Researcher: The target is the transcription elongation factor 1 homolog from Microsporidia.

Target sequence: MGRKKTLRSKLRTKKKKHALESRFNCPECSNENVVHCKVDRKINRGSAFCTVCGASFGCSVNNLTQPIDVYSNWIDSLTDK

Starting binder: SAAMQARFAALYVDIGRNYVRNNRDDPEIRRAGRELNRVVRAARRMASAREYRLRVKRVLKRIVDIIRRRQQEEQQQQNQ

A model of the two together, with the target as the first chain:
């Protein structure tokens, strides 16, 4: 039975397209893909946390807020001080 | 500092370029990617590194909004 590469590649390609990230590079320690951003709509809070250096950030969110928006709010807070 | 602003702008540029690379067949995302590149090329002519970072962020937000719209379309197709 030959392997049907086209079907699996098609599904994986569509899954990779239009993906939004919830992991990012840490603005404090510079390690890649170690910041986890989360949005909790039940309490209207977003959080970002670095799993390497422990730096963290929290902010208020709404129904339109995405994890990358939490990340960008963190970056803004670090540069506007 | 201007150096921190520029460093953080580079974080946004990398994210935006990755989104564009993963969606090369999407004309709206390609157009936003061209805008991102125009902003990067204009960086040295902006009033401040802070303005540069904020301009890059605005284009990145535009790309994110396009992707969200595409996700909603895909979910609707899967839910039929």

All structures and binding effects here are computed estimates that still await experimental testing.

The first design changes binder Tyr19 to Val and Lys57 to Tyr. Tyr19 rests on target Leu20 and hydrogen-bonds to the Glu21 backbone, while Lys57 touches target Ser72 and forms a salt bridge with Asp76. What happens?

Modeller: The pair is predicted to be severely damaging. No reliable binding arrangement emerges, and either mutation could be responsible.

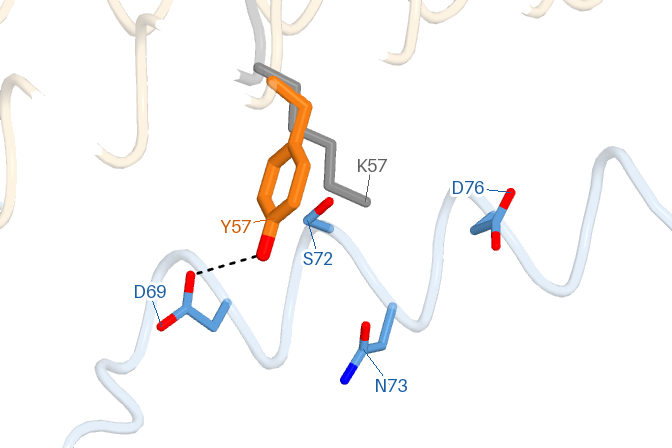
Lys57 to Tyr near target Asp69, Ser72, Asn73 and Asp76, with the old side chain gray, the new one orange and target residues blue. The close-ups each come from a single predicted structure, whose polar contacts are dashed; only those that persist from model to model count as bonds in the text.

Researcher: What about Arg53 to Thr with Ile67 to Tyr, both in helix 3? Arg53 pairs with target Asp76 and Asp80 and hydrogen-bonds to Thr79. Ile67 lies against target His18 and Leu20.

Modeller: Predicted affinity is lower. The binder shifts, Tyr67 meets target Gln66 instead, and Thr53 has no lasting partner. Lost charge pairing and disturbed packing are both plausible causes.

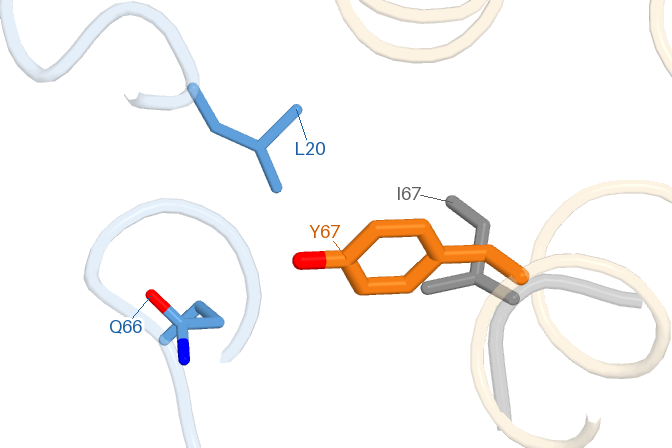
Ile67 to Tyr near target Leu20 and Gln66, with the old binder overlaid on the new pose.

Researcher: And Glu74 to Tyr? The glutamate, late in helix 3, touches and hydrogen-bonds to target His18.

Modeller: That is computed to be favorable, and it becomes the incumbent. Tyr74 only grazes target Lys14, so the contacts leave the gain unexplained.

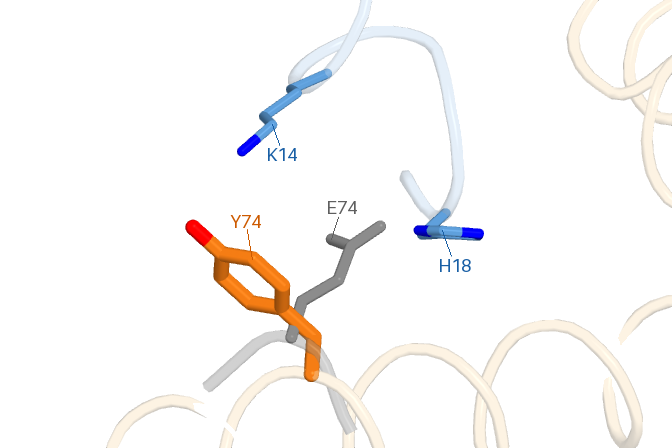
Glu74 to Tyr near target Lys14 and His18.

Researcher: In helix 1, take Gln5 to Asn and Asn22 to Asp. Gln5 touches target Thr79 and hydrogen-bonds to its backbone, and Asn22 leans on target Lys16.

Modeller: Together they are predicted to stabilize the complex, and both are kept. Asn5 just brushes Thr79, as Asp22 does target Lys16 and Lys17. A negative charge may suit those lysines, though neither mutation is seen alone.

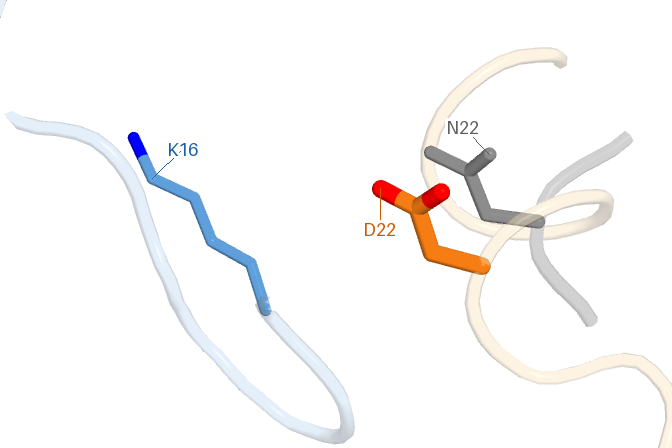
Asn22 to Asp beside target Lys16.

Researcher: Suppose we change Tyr74 to Glu again? In the incumbent, the tyrosine has no consistent target contact.

Modeller: The reversal is computed to be unfavorable, so Tyr74 stays. Glu74 regains its hydrogen bond to target His18, while binder Arg68 loses one to the backbone of target Asn63. Restoring a hydrogen bond need not improve the whole interface.

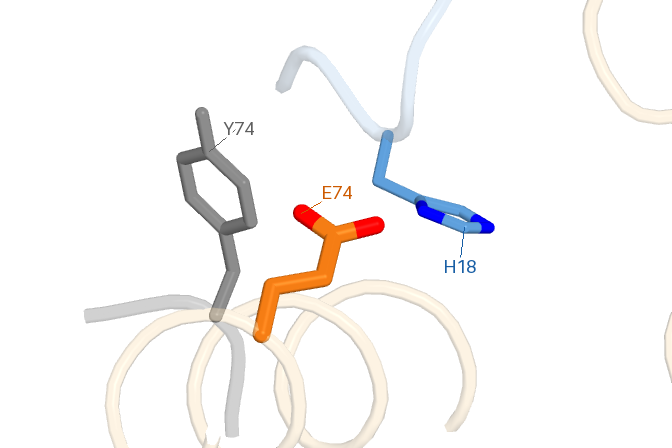
Tyr74 to Glu beside target His18.

Researcher: How does Arg7 to Ile fare? This helix 1 arginine now makes only glancing contact with target Pro27.

Modeller: It is predicted to destabilize the complex greatly. Ile7 finds no partner, the binder moves, and its Met4 and Phe8 come away from target Thr79. Arg7 may help position the helix, but its faint contact doesn't account for so large an effect.

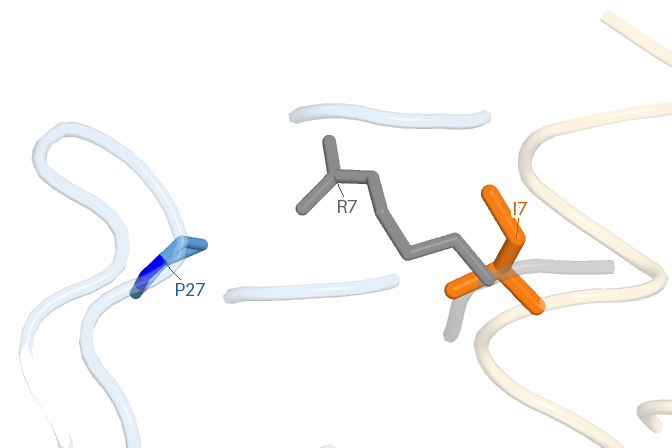
Arg7 to Ile near target Pro27.

Researcher: Next door is Phe8 to Ala. The ring sits against target Pro27, Ile75, Leu78 and Thr79.

Modeller: Predicted affinity is much higher, making this the incumbent. Ala8 hardly reaches Ile75 and Thr79, but binder Leu11 now meets target Tyr71 and Ile75, and binder Tyr12 hydrogen-bonds to target Asp76. Some contacts elsewhere are lost, yet removing the ring may let helix 1 settle better against the target helix.

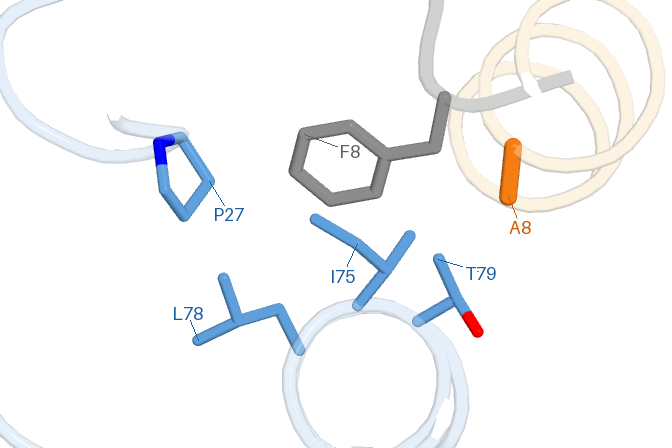
Phe8 to Ala among target Pro27, Ile75, Leu78 and Thr79.

Researcher: Consider Asn5 to Leu with Lys57 to Glu. Asn5 skims target Thr79. Lys57 touches target Ser72, hydrogen-bonds to Asn73 and pairs with Asp76.

Modeller: This design is computed to be strongly unfavorable. Leu5 still only skims Thr79, while Glu57 puts a negative charge near Asp76, and the binder shifts. Repulsion replacing attraction is the likely cause, though Leu5 may contribute.

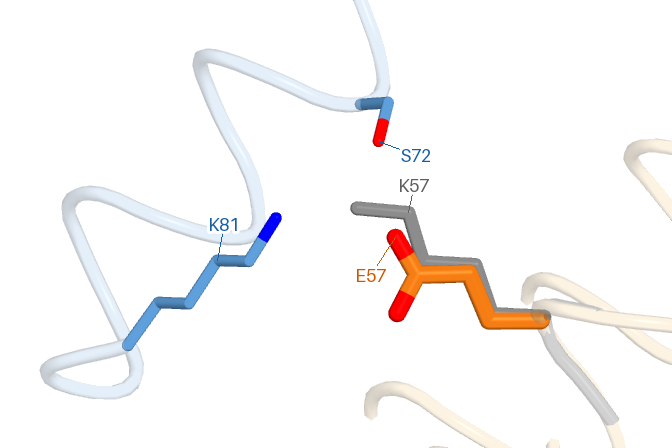
Lys57 to Glu near target Ser72 and Lys81, with the old binder superimposed on the new pose.

Researcher: What of Lys57 to Tyr alone, starting from those same contacts with target Ser72, Asn73 and Asp76?

Modeller: By itself it is predicted to be highly damaging. Tyr57 touches Ser72 and hydrogen-bonds to target Asp69, but the salt bridge is gone. The binder moves, and its Tyr12 loses the hydrogen bond to Ser72 and the contact with target Ile75. This acidic patch appears to need the positive charge.

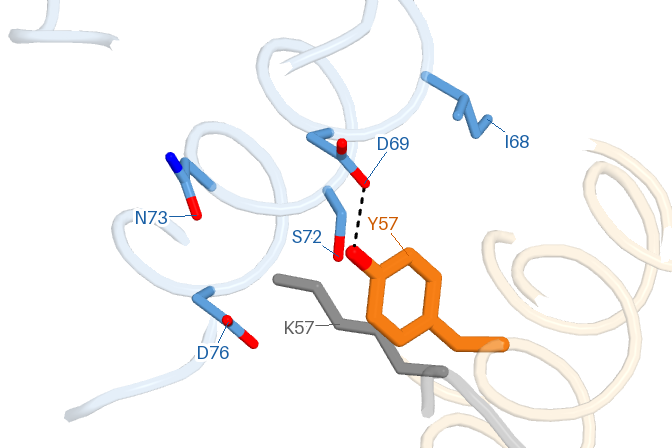
Lys57 to Tyr among target Ile68, Asp69, Ser72, Asn73 and Asp76.

Researcher: Then Arg21 to Asn with Arg50 to Ala? Arg21, in helix 1, lies near the like-charged target Lys16. Arg50, in helix 3, forms a salt bridge with target Asp80.

Modeller: Predicted affinity is lower than the incumbent's. Neither replacement keeps a target contact. Losing the salt bridge may outweigh any relief from repulsion, although the two effects aren't separated.

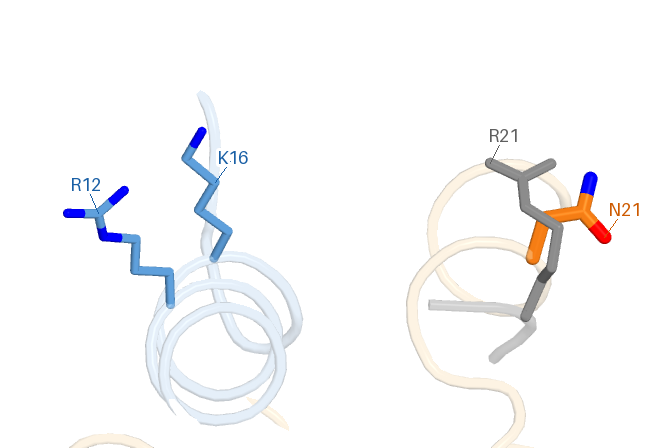
Arg21 to Asn near target Arg12 and Lys16.

Researcher: Another design has Leu11 to Val and Gln72 to Leu. Leu11 nestles against target Tyr71 and Ile75, while binder Gln72 has no regular partner on the target.

Modeller: The combination is predicted to be advantageous and becomes the incumbent. Val11 only grazes Tyr71, and Leu72 still has no partner. However, binder Asn5 and Arg53 now pack against target Thr79, and binder Ile67 against target Ala19. A smaller residue at 11 may ease the fit, or leucine may steady helix 3.

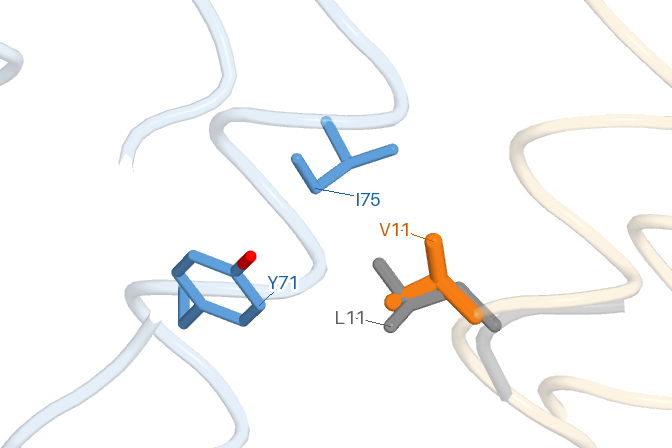
Leu11 to Val beside target Tyr71 and Ile75.

Researcher: How about Arg50 to Glu and Arg70 to Ser? Arg50 pairs with target Asp80, and Arg70 lies against target His18.

Modeller: They are predicted to destabilize the complex. Both contacts vanish, as does the hydrogen bond from binder Tyr19 to target Glu21. This again suggests that Arg50 is useful, but shortening Arg70 could matter too.

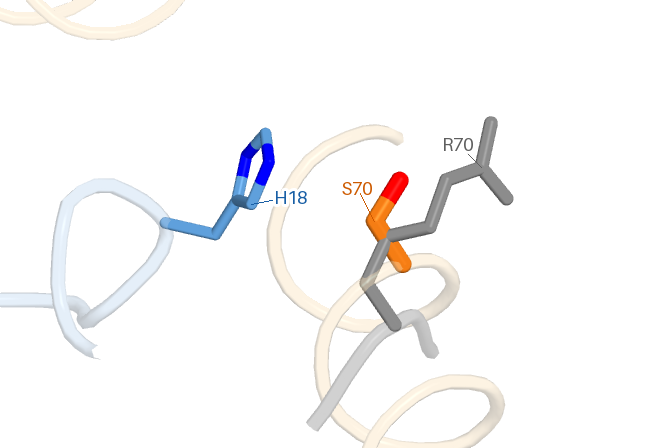
Arg70 to Ser near target His18.

Researcher: Take Tyr19 to Asn with Lys57 to Ser. Tyr19 covers target Leu20 and Glu21, hydrogen-bonding to the latter. Lys57 holds target Asn73 and Asp76.

Modeller: That is computed to be very unfavorable, with no dependable pose. These short polar residues probably replace neither the ring's surface nor the lysine's reach and charge.

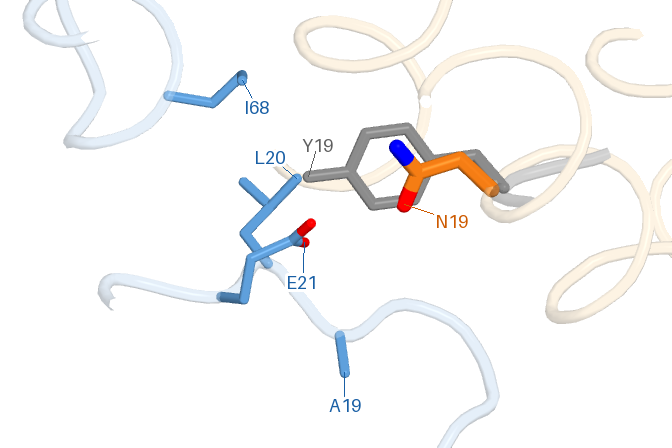
Tyr19 to Asn near target Ala19, Leu20, Glu21 and Ile68, with the variant overlaid on the earlier pose.

Researcher: And Tyr19 to Asn with Lys57 to Leu, replacing the same contacts at target Leu20, Glu21, Asn73 and Asp76?

Modeller: Predicted affinity is far lower. In a shifted pose, Asn19 scarcely reaches target Lys17, and Leu57 rests on target Ser72. Binder Tyr12 slides toward target Ile68 and Tyr71. Hydrophobic contact seems a poor substitute for the salt bridge, though losing Tyr19 may share the blame.

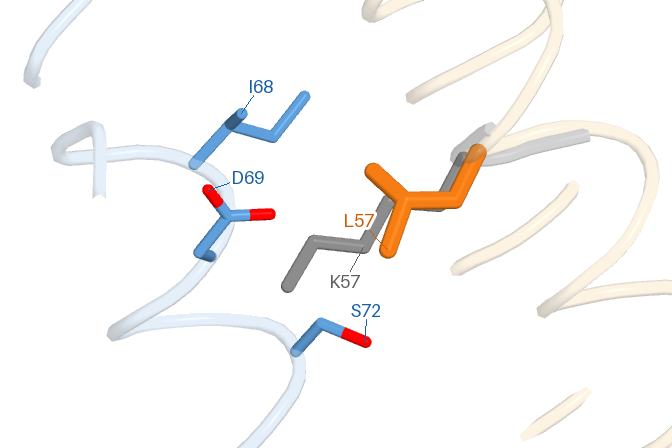
Lys57 to Leu near target Ile68, Asp69 and Ser72, with the old binder placed on the new pose.

Researcher: What about Tyr12 to His with Tyr19 to Phe? Tyr12 packs against target Ser72 and Ile75 and hydrogen-bonds to Asp76 and the Ser72 backbone. Tyr19 engages target Leu20 and Glu21.

Modeller: These mutations are predicted to be severely damaging, leaving the binder's placement uncertain. Both keep a ring but drop the hydroxyl, so the tyrosines' hydrogen bonds may matter at one or both sites.

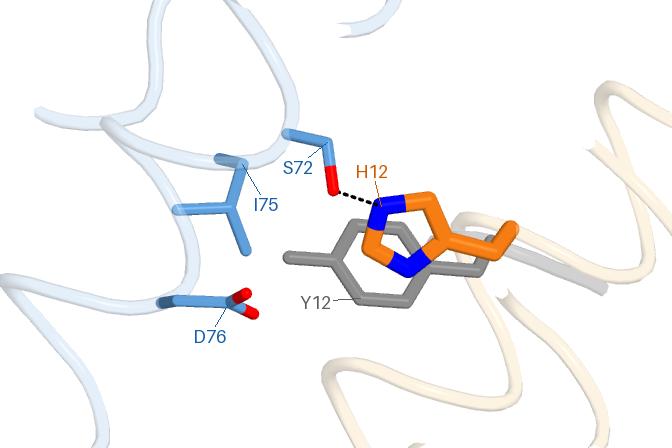
Tyr12 to His near target Ser72, Ile75 and Asp76.

Researcher: And Val11 to Leu with Val13 to Ile? Val11 lightly touches target Tyr71, and Val13 has no persistent target contact.

Modeller: The pair is predicted to destabilize the complex substantially. Leu11 reaches target Ile75, and Ile13 still has no partner. Farther along, binder Asp22 and Asn23 lose their hold on target Lys16 and the His18 backbone. Extra bulk may unseat helix 1, but either mutation could be the cause.

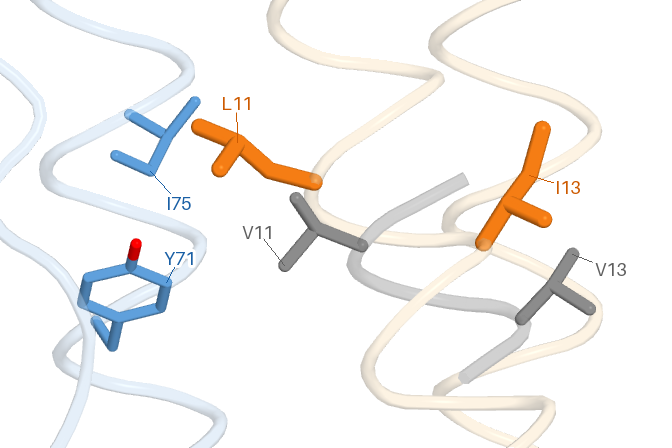
Val11 to Leu and Val13 to Ile, with target Tyr71 and Ile75.

Researcher: Which design is best overall?

Modeller: The one that introduced Val11 and Leu72. It carries Gln5 to Asn, Phe8 to Ala, Leu11 to Val, Asn22 to Asp, Gln72 to Leu and Glu74 to Tyr. Its predicted affinity is much higher than the starting binder's, and its interface is modelled with confidence.

Final binder: SAAMNARAAAVYVDIGRNYVRDNRDDPEIRRAGRELNRVVRAARRMASAREYRLRVKRVLKRIVDIIRRRQLEYQQQQNQ

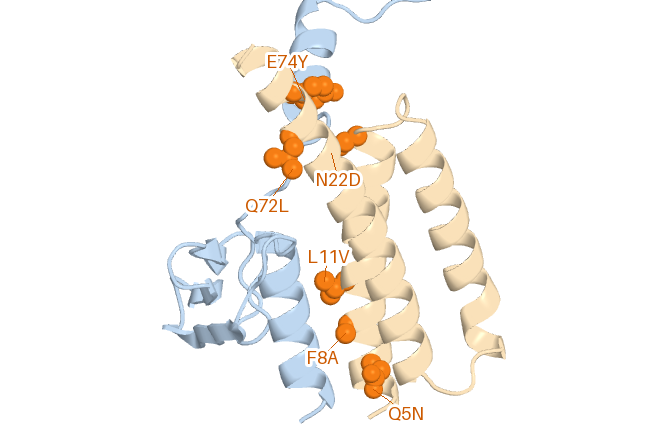
The whole final complex, with the target pale blue, the binder pale orange and side chains that differ from the start as orange spheres.

Researcher: So what does this target want from a binder?

Modeller: The predictions favor long, positive side chains facing its acidic helix. Binder Lys57 at target Asp76 has the clearest support. Binder Arg50 and Arg53 also pair with target Asp80, and binder Lys61 with target Asp69, though none was changed alone.

They also favor tyrosines at binder positions 12 and 19, combining packing with hydrogen bonds around target Ser72 to Asp76 and Leu20 to Glu21. Hydrophobic binder Ile15, Val64 and Ile67 cover the surface around target Leu20 and Ile68. Near the target's Lys16 to His18 loop, the best design has acidic Asp22 and Asp25, plus Tyr74, which there reaches His18.

Binder position 8 does better small, and possibly 11 does too. The predictions argue against removing or reversing the charges facing the aspartates, replacing those tyrosines, or swapping binder Arg7 for isoleucine, however slight its contact looks.